How can a binder cover a surface where carboxylates lie among aromatic rings? Acidic side chains need water or polar partners, while the rings beside them offer nonpolar faces for packing. This site on a putative gamma-glutamylcyclotransferase from Cellvibrionales posed that problem to a nanobody. The structures and binding outcomes below are all predictions, with no affinity measurements behind them.

Target sequence: MQAIFLYGSLMDTEIRRHVFADTVSPGQVRPAVARDHRTLTYPGETFPILVPQPGGLVQGEVLLSPNSEALARMAFYEGDEYGMAALNIELENGQQLTAHYNQASNEELPVTEPWCFHQWQRSERDTLVEMCRQYMHRCWGKMSVLEADAVWQELQSLRA

Starting nanobody: QVQLQESGGGLVQAGGSLRLSCTTSGLTSSIVAFSWFRQAPGEEREFVGAIYRSSGATDYADSVKGRFTISRDNAKNTFYLQMNSLKTEDTAVYYCAAVERPGLGPGSSRYYWGQGTQVTVSS

Modelled complex:
Amino acid sequence: MQAIFLYGSLMDTEIRRHVFADTVSPGQVRPAVARDHRTLTYPGETFPILVPQPGGLVQGEVLLSPNSEALARMAFYEGDEYGMAALNIELENGQQLTAHYNQASNEELPVTEPWCFHQWQRSERDTLVEMCRQYMHRCWGKMSVLEADAVWQELQSLRA
Amino acid sequence: QVQLQESGGGLVQAGGSLRLSCTTSGLTSSIVAFSWFRQAPGEEREFVGAIYRSSGATDYADSVKGRFTISRDNAKNTFYLQMNSLKTEDTAVYYCAAVERPGLGPGSSRYYWGQGTQVTVSS
């Protein structure tokens, strides 16, 4: 059984619904904790990076048993340039399992702020929900990720 | 610091061929791909194609598939757009770009652009 640890915007149910459409049911996503890790705000940006940190804790979610289309949609939306890494997670019932997470750039980073999902939801998500809807609708299954980036830039400029 | 410079544009007859070059410098580890775009007067910039930095995989807009090819020469820090079977509708300013994606999702993308080179296809 494949398990994907979610620690960023895909924890937002509306963004997740636009990315996955009907390929992921509500019961496939569960609260999950990753110990000895933390999320940090990427310097100068609003998105997180997941890093090892002894004693750290990340309250995230796990996507259980995604099918091949769900995985392809996730890779299209998030990119896959830095690959997946494994970590141990704990479900609400105490069950432990190995999950994988999609990595961001893993450069040596200066000290940066912790990333908080609920704070991000209050300040950033509303802008992204409609853009995510249009992006997936116009681009998924129709063009490459790099071609789709141009559509994202267009959508962003229209909102300015 | 990331810098790109196109060359090789010019006038060519329909059905002809032309090769554009893009010389790069100052690349960061977050640069993941190299891309070509084009822009005709009064139109928005249009994706032409891309080559991924690590895999060398290529992808192309439908309008150019089978006619255009992207390649790289890492020793020269240069990537190319070979354009064959040119049509008058291929007339545009062509831009090369380096694509940086440090994070997850399309909102993390940043583009570094060259200044552009004119390609004119006459009938």
């Amino acid at each position: 059984m494949q398990a994907i640890f979610l620690y960023g915007s895909l924890m937002d149910t509306e963004i997740r619904r636009h990315v996955f459409a009907d390929t992921v049911s509500p019961g496939q996503v569960r609260p999950a904790v990753a110990r000895d890790h933390r999320t940090l705000t990427y310097p100068g940006e609003t998105f997180p990076i997941l890093v090892p940190q002894p004693g750290g804790l990340v309250q995230g979610e796990v996507l259980l048993s995604p099918n091949s289309e769900a995985l392809a949609r996730m890779a299209f939306y998030e990119g896959d340039e830095y690959g997946m890494a494994a970590l141990n997670i704990e479900l609400e019932n105490g069950q432990q399992l190995t999950a994988h997470y999609n990595q961001a750039s893993n450069e040596e980073l200066p000290v940066t702020e912790p990333w908080c999902f609920h704070q991000w939801q209050r300040s950033e998500r509303d802008t992204l929900v409609e853009m995510c809807r249009q992006y997936m609708h116009r681009c998924w299954g129709k063009m490459s990720v790099l071609e789709a980036d141009a559509v994202w830039q267009e959508l962003q400029s229209l909102r300015a | 610091q990331v810098q790109l410079q196109e060359s090789g544009g010019g006038l060519v007859q329909a059905g002809g061929s032309l090769r554009l070059s893009c010389t790069t410098s100052g690349l960061t580890s977050s640069i993941v791909a190299f891309s070509w775009f084009r822009q005709a007067p009064g139109e928005e910039r249009e994706f032409v194609g891309a080559i991924y930095r690590s895999s060398g995989a290529t992808d192309y807009a439908d309008s150019v598939k089978g006619r255009f090819t992207i390649s790289r020469d890492n020793a020269k820090n240069t990537f190319y757009l070979q354009m064959n079977s040119l049509k008058t509708e291929d007339t545009a300013v062509y831009y090369c770009a380096a694509v940086e994606r440090p994070g997850l999702g399309p909102g993390s993308s940043r583009y570094y652009w060259g200044q552009g080179t004119q390609v004119t296809v006459s009938s």

Residues are numbered sequentially along each chain, not by an antibody scheme. Every swap was made in the binder, and each variant was built on and compared with the current lead, initially the starting nanobody.

## Variant 1: P102L

Pro102, in the binder's CDR3, packed against target Tyr42 and shared a backbone hydrogen bond with target Ser105. With leucine there, the design ranked higher and became the current lead. Leu102 gave up that bond but kept Tyr42 and also reached the target's Phe47. A longer nonpolar side chain probably bridged these rings better, although polar contacts elsewhere rearranged too.

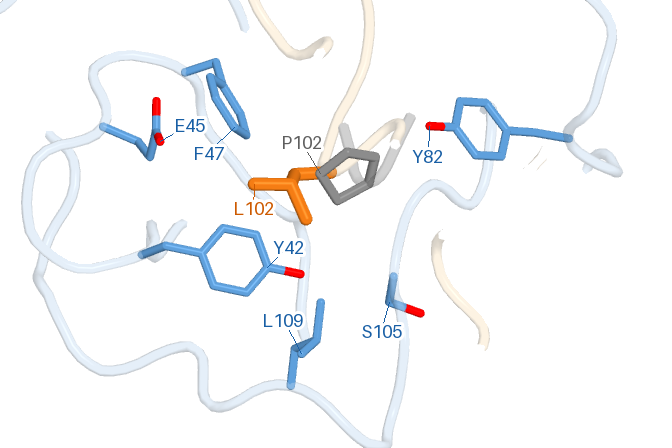
P102L near target Tyr42 and Phe47, with the old side chain gray, the new one orange and target residues blue. Throughout, dashed lines are the polar contacts of just the one model drawn; the text counts only contacts that most of the models share.

## Variant 2: Y52R

In CDR2, Tyr52 hydrogen-bonded to target Asp80 and lay against target Leu146. Predicted binding was stronger with arginine, and the swap was carried forward. Arg52 formed a salt bridge with Asp80 while still packing on Leu146. Arginine likely suited both neighbors, offering a charged tip to the acid and a hydrocarbon stem to the leucine.

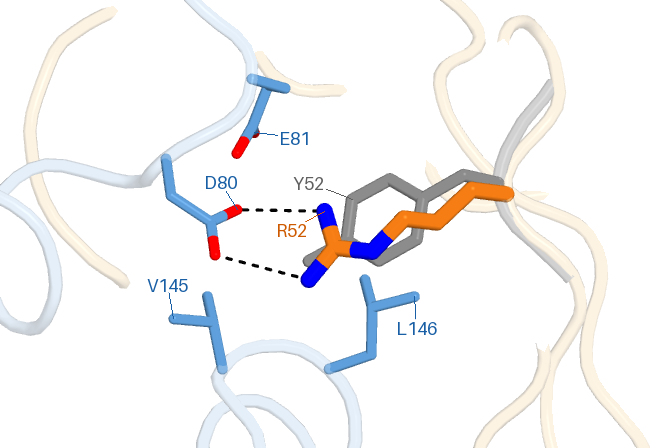
Y52R beside target Asp80, Glu81 and Leu146.

## Variant 3: G107K

Gly107 of CDR3 only grazed the target's Phe47 and Trp152. The lysine variant ranked far lower. Lys107 packed on Trp152 but gained no salt bridge, and binder Arg101 lost its own to target Glu81. A long, charged side chain may have disturbed a loop that relied on glycine's small size and backbone freedom.

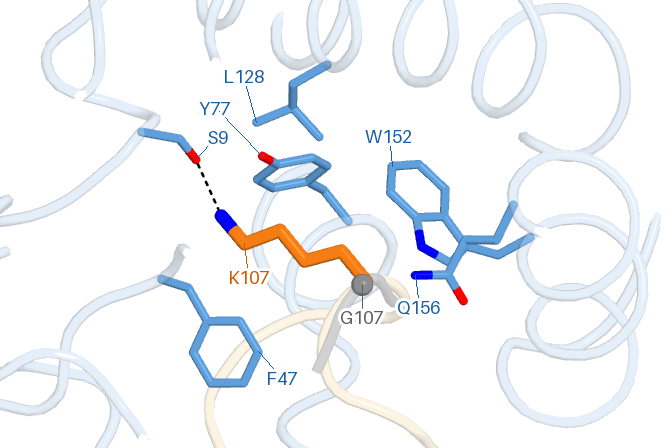
G107K with target Phe47 and Trp152.

## Variant 4: V32I and G103N

Val32 in CDR1 rested on target Glu81, and the backbone of Gly103 in CDR3 hydrogen-bonded to target Tyr82. Together, the swaps were predicted to be severely damaging. Ile32 merely brushed target Leu146, while Asn103 packed on target Gly79 and Asn102 and bonded to the backbone of target Asp80 and Gln103. Binder Arg101 lost its bridge to Glu81, and binder Leu104 left target Tyr7. The new bonds may have come at the cost of CDR3's fit, but this variant could not separate the two swaps.

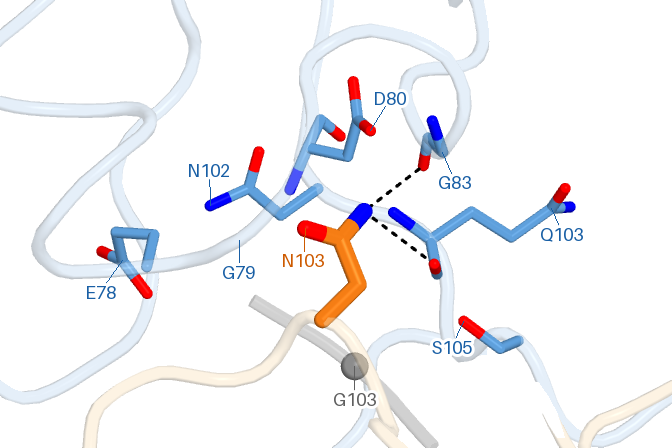
G103N near target Gly79, Asp80, Asn102 and Gln103, with the old binder laid onto the new pose.

## Variant 5: S29R

Ser29 of CDR1 hydrogen-bonded to target Glu108 through both side chain and backbone. Arginine was predicted to be tolerated, ranking about level, so the current lead stayed. Arg29 kept the backbone bond, packed on Glu108 and formed a salt bridge with target Glu107. That ion pair may have done little more than repay the lost side-chain bond and the cost of displacing water.

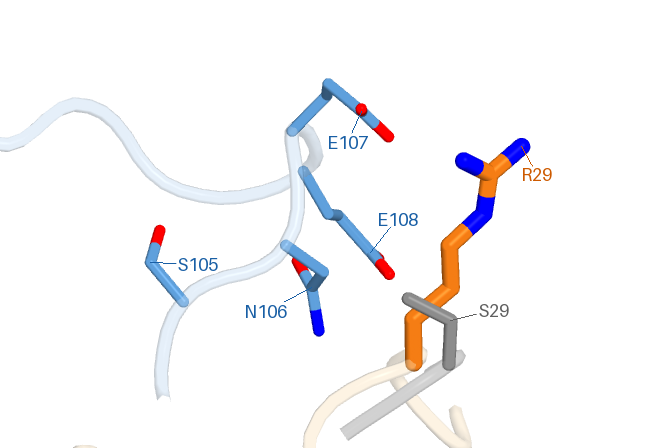
S29R beside target Glu107 and Glu108.

## Variant 6: L104A

Leu104 in CDR3 nestled among the target's Tyr7, Glu78, Tyr82, Asn102 and Ala104. The alanine variant was predicted to bind more weakly. Its methyl group still met Glu78 and Asn102 but fell short of the tyrosines and the target's alanine. The shorter side chain probably left this partly aromatic pocket underfilled, a loss that a new bridge from binder Arg52 to target Glu81 did not offset.

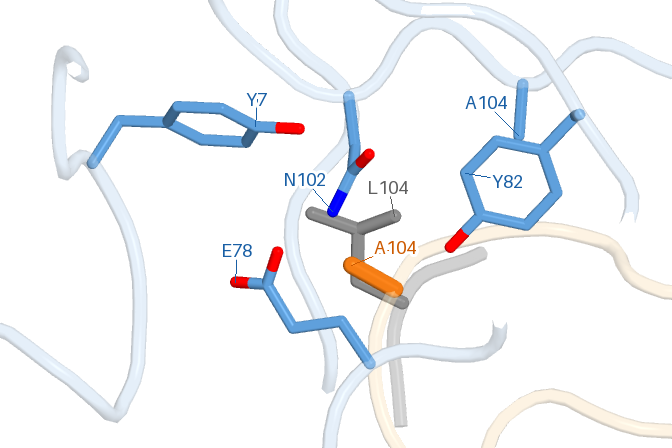
L104A among target Tyr7, Glu78, Tyr82, Asn102 and Ala104.

## Variant 7: R101S

From CDR3, Arg101 formed salt bridges with target Glu81 and Asp149. Serine made predicted binding much weaker. Ser101 packed on target Tyr82 but paired with neither acid, and binder Leu104 slipped away from target Tyr7 and Glu78. The arginine therefore seemed both to balance the site's negative charge and to help seat the loop.

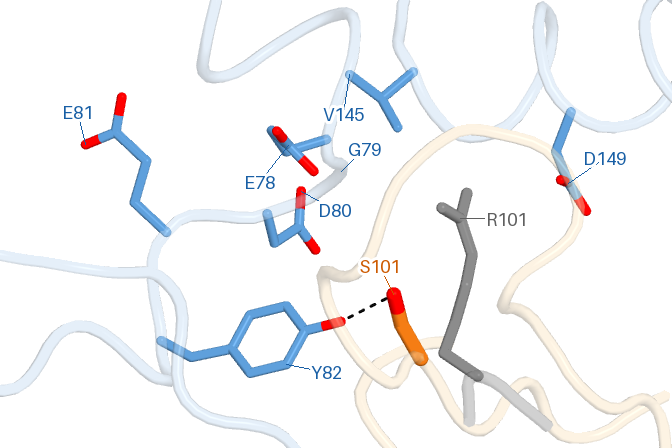
R101S with target Glu81, Tyr82 and Asp149.

## Variant 8: P106R

The ring of Pro106, in CDR3, sat against target Tyr77, Tyr135 and Trp152. The design ranked far lower with arginine. Arg106 still packed on Tyr135 and Trp152, hydrogen-bonded to Trp152 and the Tyr77 backbone, and bridged to target Asp149. However, binder Ser109 and Tyr111 lost their hydrogen bonds to that aspartate. The arginine probably displaced existing partners while sacrificing proline's compact fit.

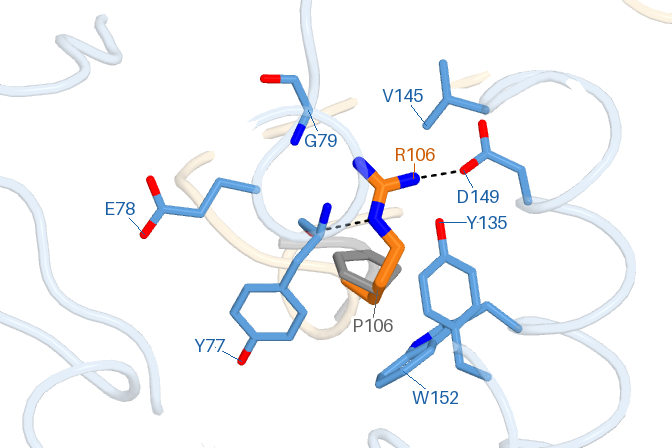
P106R near target Tyr77, Tyr135, Asp149 and Trp152.

## Variant 9: P106R and Y111D

Here the replacement of Pro106 in its aromatic pocket was paired with a swap of CDR3's Tyr111, which hydrogen-bonded to target Asp149 and packed on it and on target Gln153. Predicted binding was much weaker than the current lead's. Arg106 again bridged to Asp149, but Asp111 set a negative charge beside that same acid, and binder Ser109 lost its bond there. Repulsion was plausible, though P106R alone had already caused a large drop.

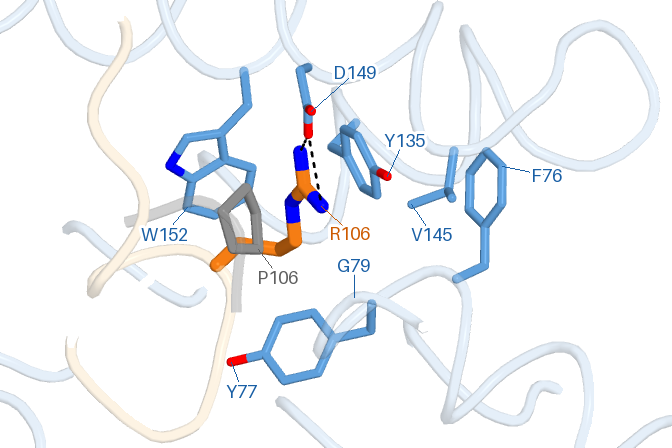
P106R in the double variant, with target Tyr77, Tyr135, Asp149 and Trp152.

## Variant 10: L102D

Binder Leu102 spanned the target's Tyr42 and Phe47. Aspartate in its place was predicted to be highly damaging. Asp102 packed on target Tyr42 and Leu109 and made a backbone hydrogen bond to Tyr42, but lost Phe47. A carboxylate is costly to strip of water, and this nonpolar patch on an acidic surface probably offered little in return.

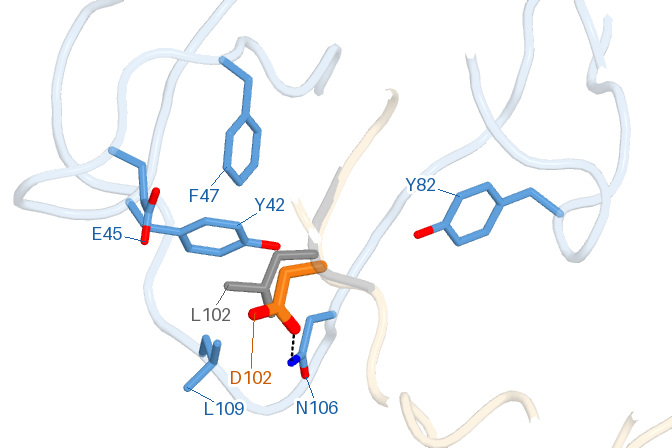
L102D with target Tyr42, Phe47 and Leu109.

## Variant 11: L102N and S108R

Both original CDR3 residues touched the target's Phe47, with Leu102 also covering target Tyr42. This variant ranked well below the current lead, by a large margin. The binder's Asn102 kept Tyr42 and hydrogen-bonded to target Tyr82 and Ser105, but left Phe47. Arg108 stayed on Phe47 and reached target Glu81 and the Glu78 backbone. Neither swap was isolated, although the result was consistent with a preference for nonpolar packing at position 102.

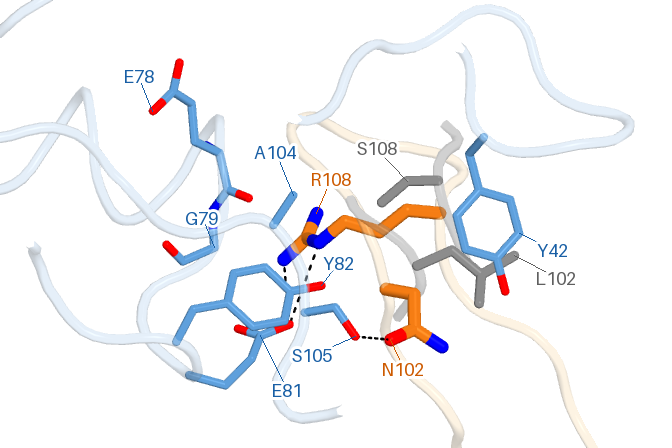
L102N and S108R near target Tyr42, Glu78, Glu81, Tyr82 and Ser105.

## Variant 12: S108Y

Binder Ser108 made a simple packing contact with target Phe47. With tyrosine, the design was predicted to bind more weakly. Tyr108 touched the same ring and found no further partner, while binder Leu102 lost contact with target Tyr42. The added bulk may have nudged the neighboring leucine out of place.

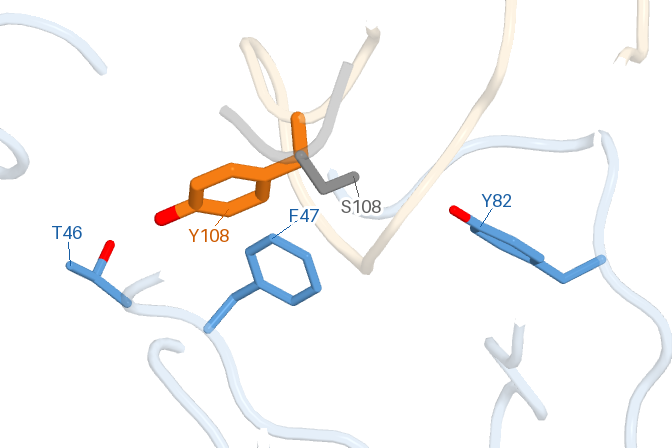
S108Y beside target Phe47.

## Variant 13: A50M and Y111W

Ala50 in CDR2 touched target Leu146, while Tyr111 in CDR3 packed on target Asp149 and Gln153 and hydrogen-bonded to the aspartate. Enlarging both made predicted binding far weaker. Met50 still met only Leu146, and Trp111 added packing on target Ala150 but lost the hydrogen bond. Binder Asp59 also left target Ser144 and came near the like charge of target Glu147. Crowding or the missing bond could have been responsible, and neither swap could be blamed alone.

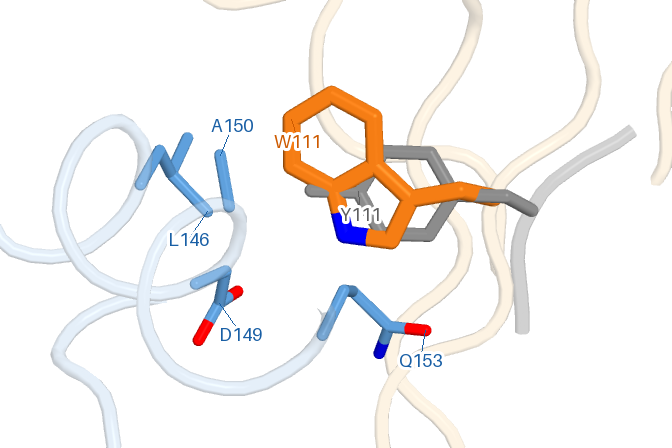
Y111W with target Asp149, Ala150 and Gln153.

## Variant 14: P106V

This swap exchanged binder Pro106, enclosed by target Tyr77, Tyr135 and Trp152, for another small nonpolar residue. The variant ranked lower. Val106 retained Tyr135 and Trp152, but its packing on Tyr77 gave way to a backbone hydrogen bond. Since valine avoided arginine's charge and still fell short, proline's ring shape and backbone restraint probably mattered beyond its hydrophobicity.

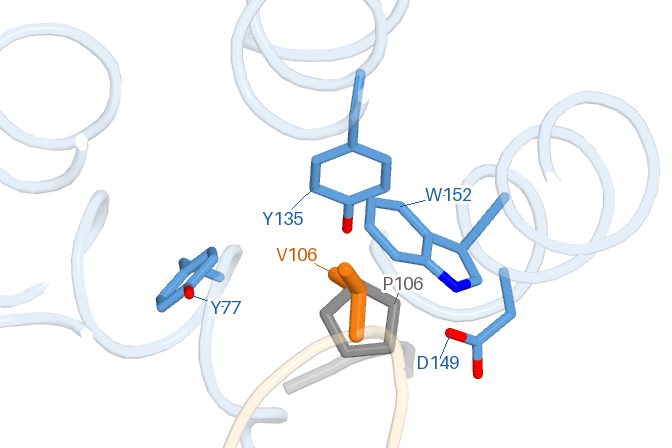
P106V among target Tyr77, Tyr135 and Trp152.

## Variant 15: V32R and P106W

Binder Val32 lay against target Glu81, and binder Pro106 against target Tyr77, Tyr135 and Trp152. The combination was predicted to be strongly damaging, and the pose shifted. Arg32 bridged to target Asp149, while Trp106 left Tyr135 and reached other target residues, including Phe47, Trp120 and Leu128. Binder Arg101 lost its bridge to Glu81, and binder Ala33 came off target Leu146. Accommodating larger side chains apparently disrupted the existing fit, though each swap's share remained unknown.

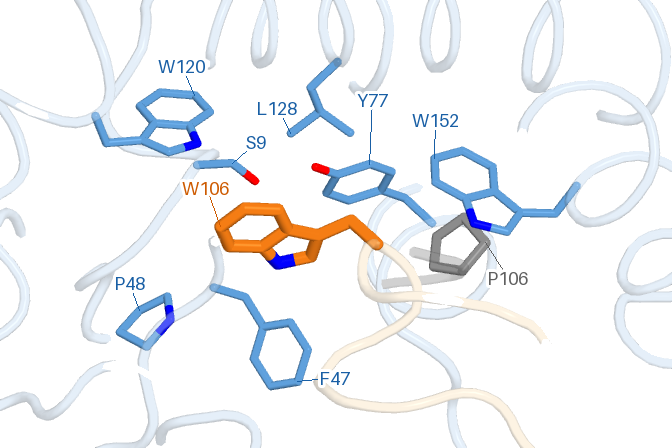
P106W near target Phe47, Tyr77, Trp120, Leu128 and Trp152.

## Variant 16: V32I and V99I

Val32 of CDR1 packed on target Glu81, whereas Val99 of CDR3 made only glancing contact with target Asp149. The pair of isoleucines was predicted to be advantageous, and this variant became the current lead. Ile32 stayed on Glu81, and Ile99 lightly touched target Leu146 as well as Asp149. The extra carbons may have filled small gaps, but the contacts hardly explained the gain, and neither swap earned separate credit. V32I's presence here also suggested that G103N had been the likelier liability in variant 4.

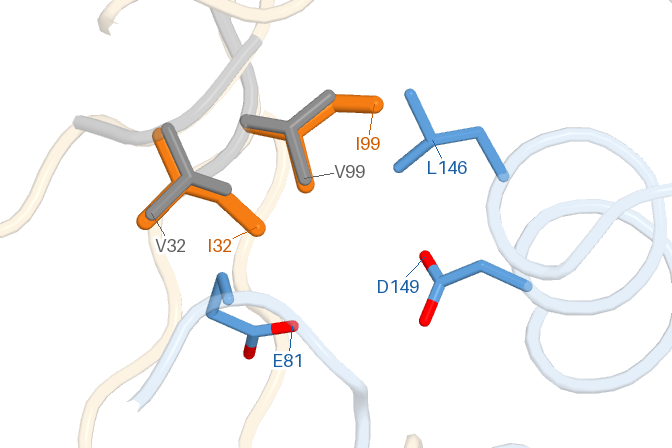
V32I and V99I with target Glu81, Leu146 and Asp149.

## What the predictions favor

The best design overall was variant 16, carrying V32I, Y52R, V99I and P102L. It ranked far higher than the starting nanobody, and its interface was predicted with confidence.

Final nanobody: QVQLQESGGGLVQAGGSLRLSCTTSGLTSSIIAFSWFRQAPGEEREFVGAIRRSSGATDYADSVKGRFTISRDNAKNTFYLQMNSLKTEDTAVYYCAAIERLGLGPGSSRYYWGQGTQVTVSS

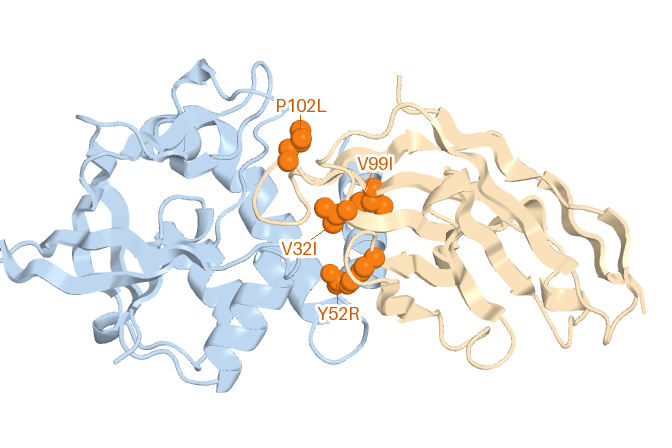
The final complex, with the target pale blue, the binder pale orange and the side chains that differ from the start as orange spheres.

CDR3 carried most of the modelled interface. Against the target's aromatic patches, the predictions favored closely fitting nonpolar residues on the binder: Leu102 across Tyr42 and Phe47, Leu104 beside Tyr7 and Tyr82, and Pro106 among Tyr77, Tyr135 and Trp152. For the target's acids, they favored binder Arg101 between Glu81 and Asp149, and binder Arg52 at Asp80. Binder Tyr111 supplied a hydrogen bond to Asp149, although it was never varied alone, and the isoleucines at binder positions 32 and 99 were favored as a pair.

The predictions argued against an acid at binder position 102, shortening 101 or 104, replacing the proline at 106, and adding bulk at 107 or 108, and less certainly at 103. Nor did the acidic surface reward positive charge everywhere, since new salt bridges from binder positions 29 and 106 brought no net gain. The favored swaps added a well-placed charge or a little nonpolar packing while keeping CDR3's main contacts in place.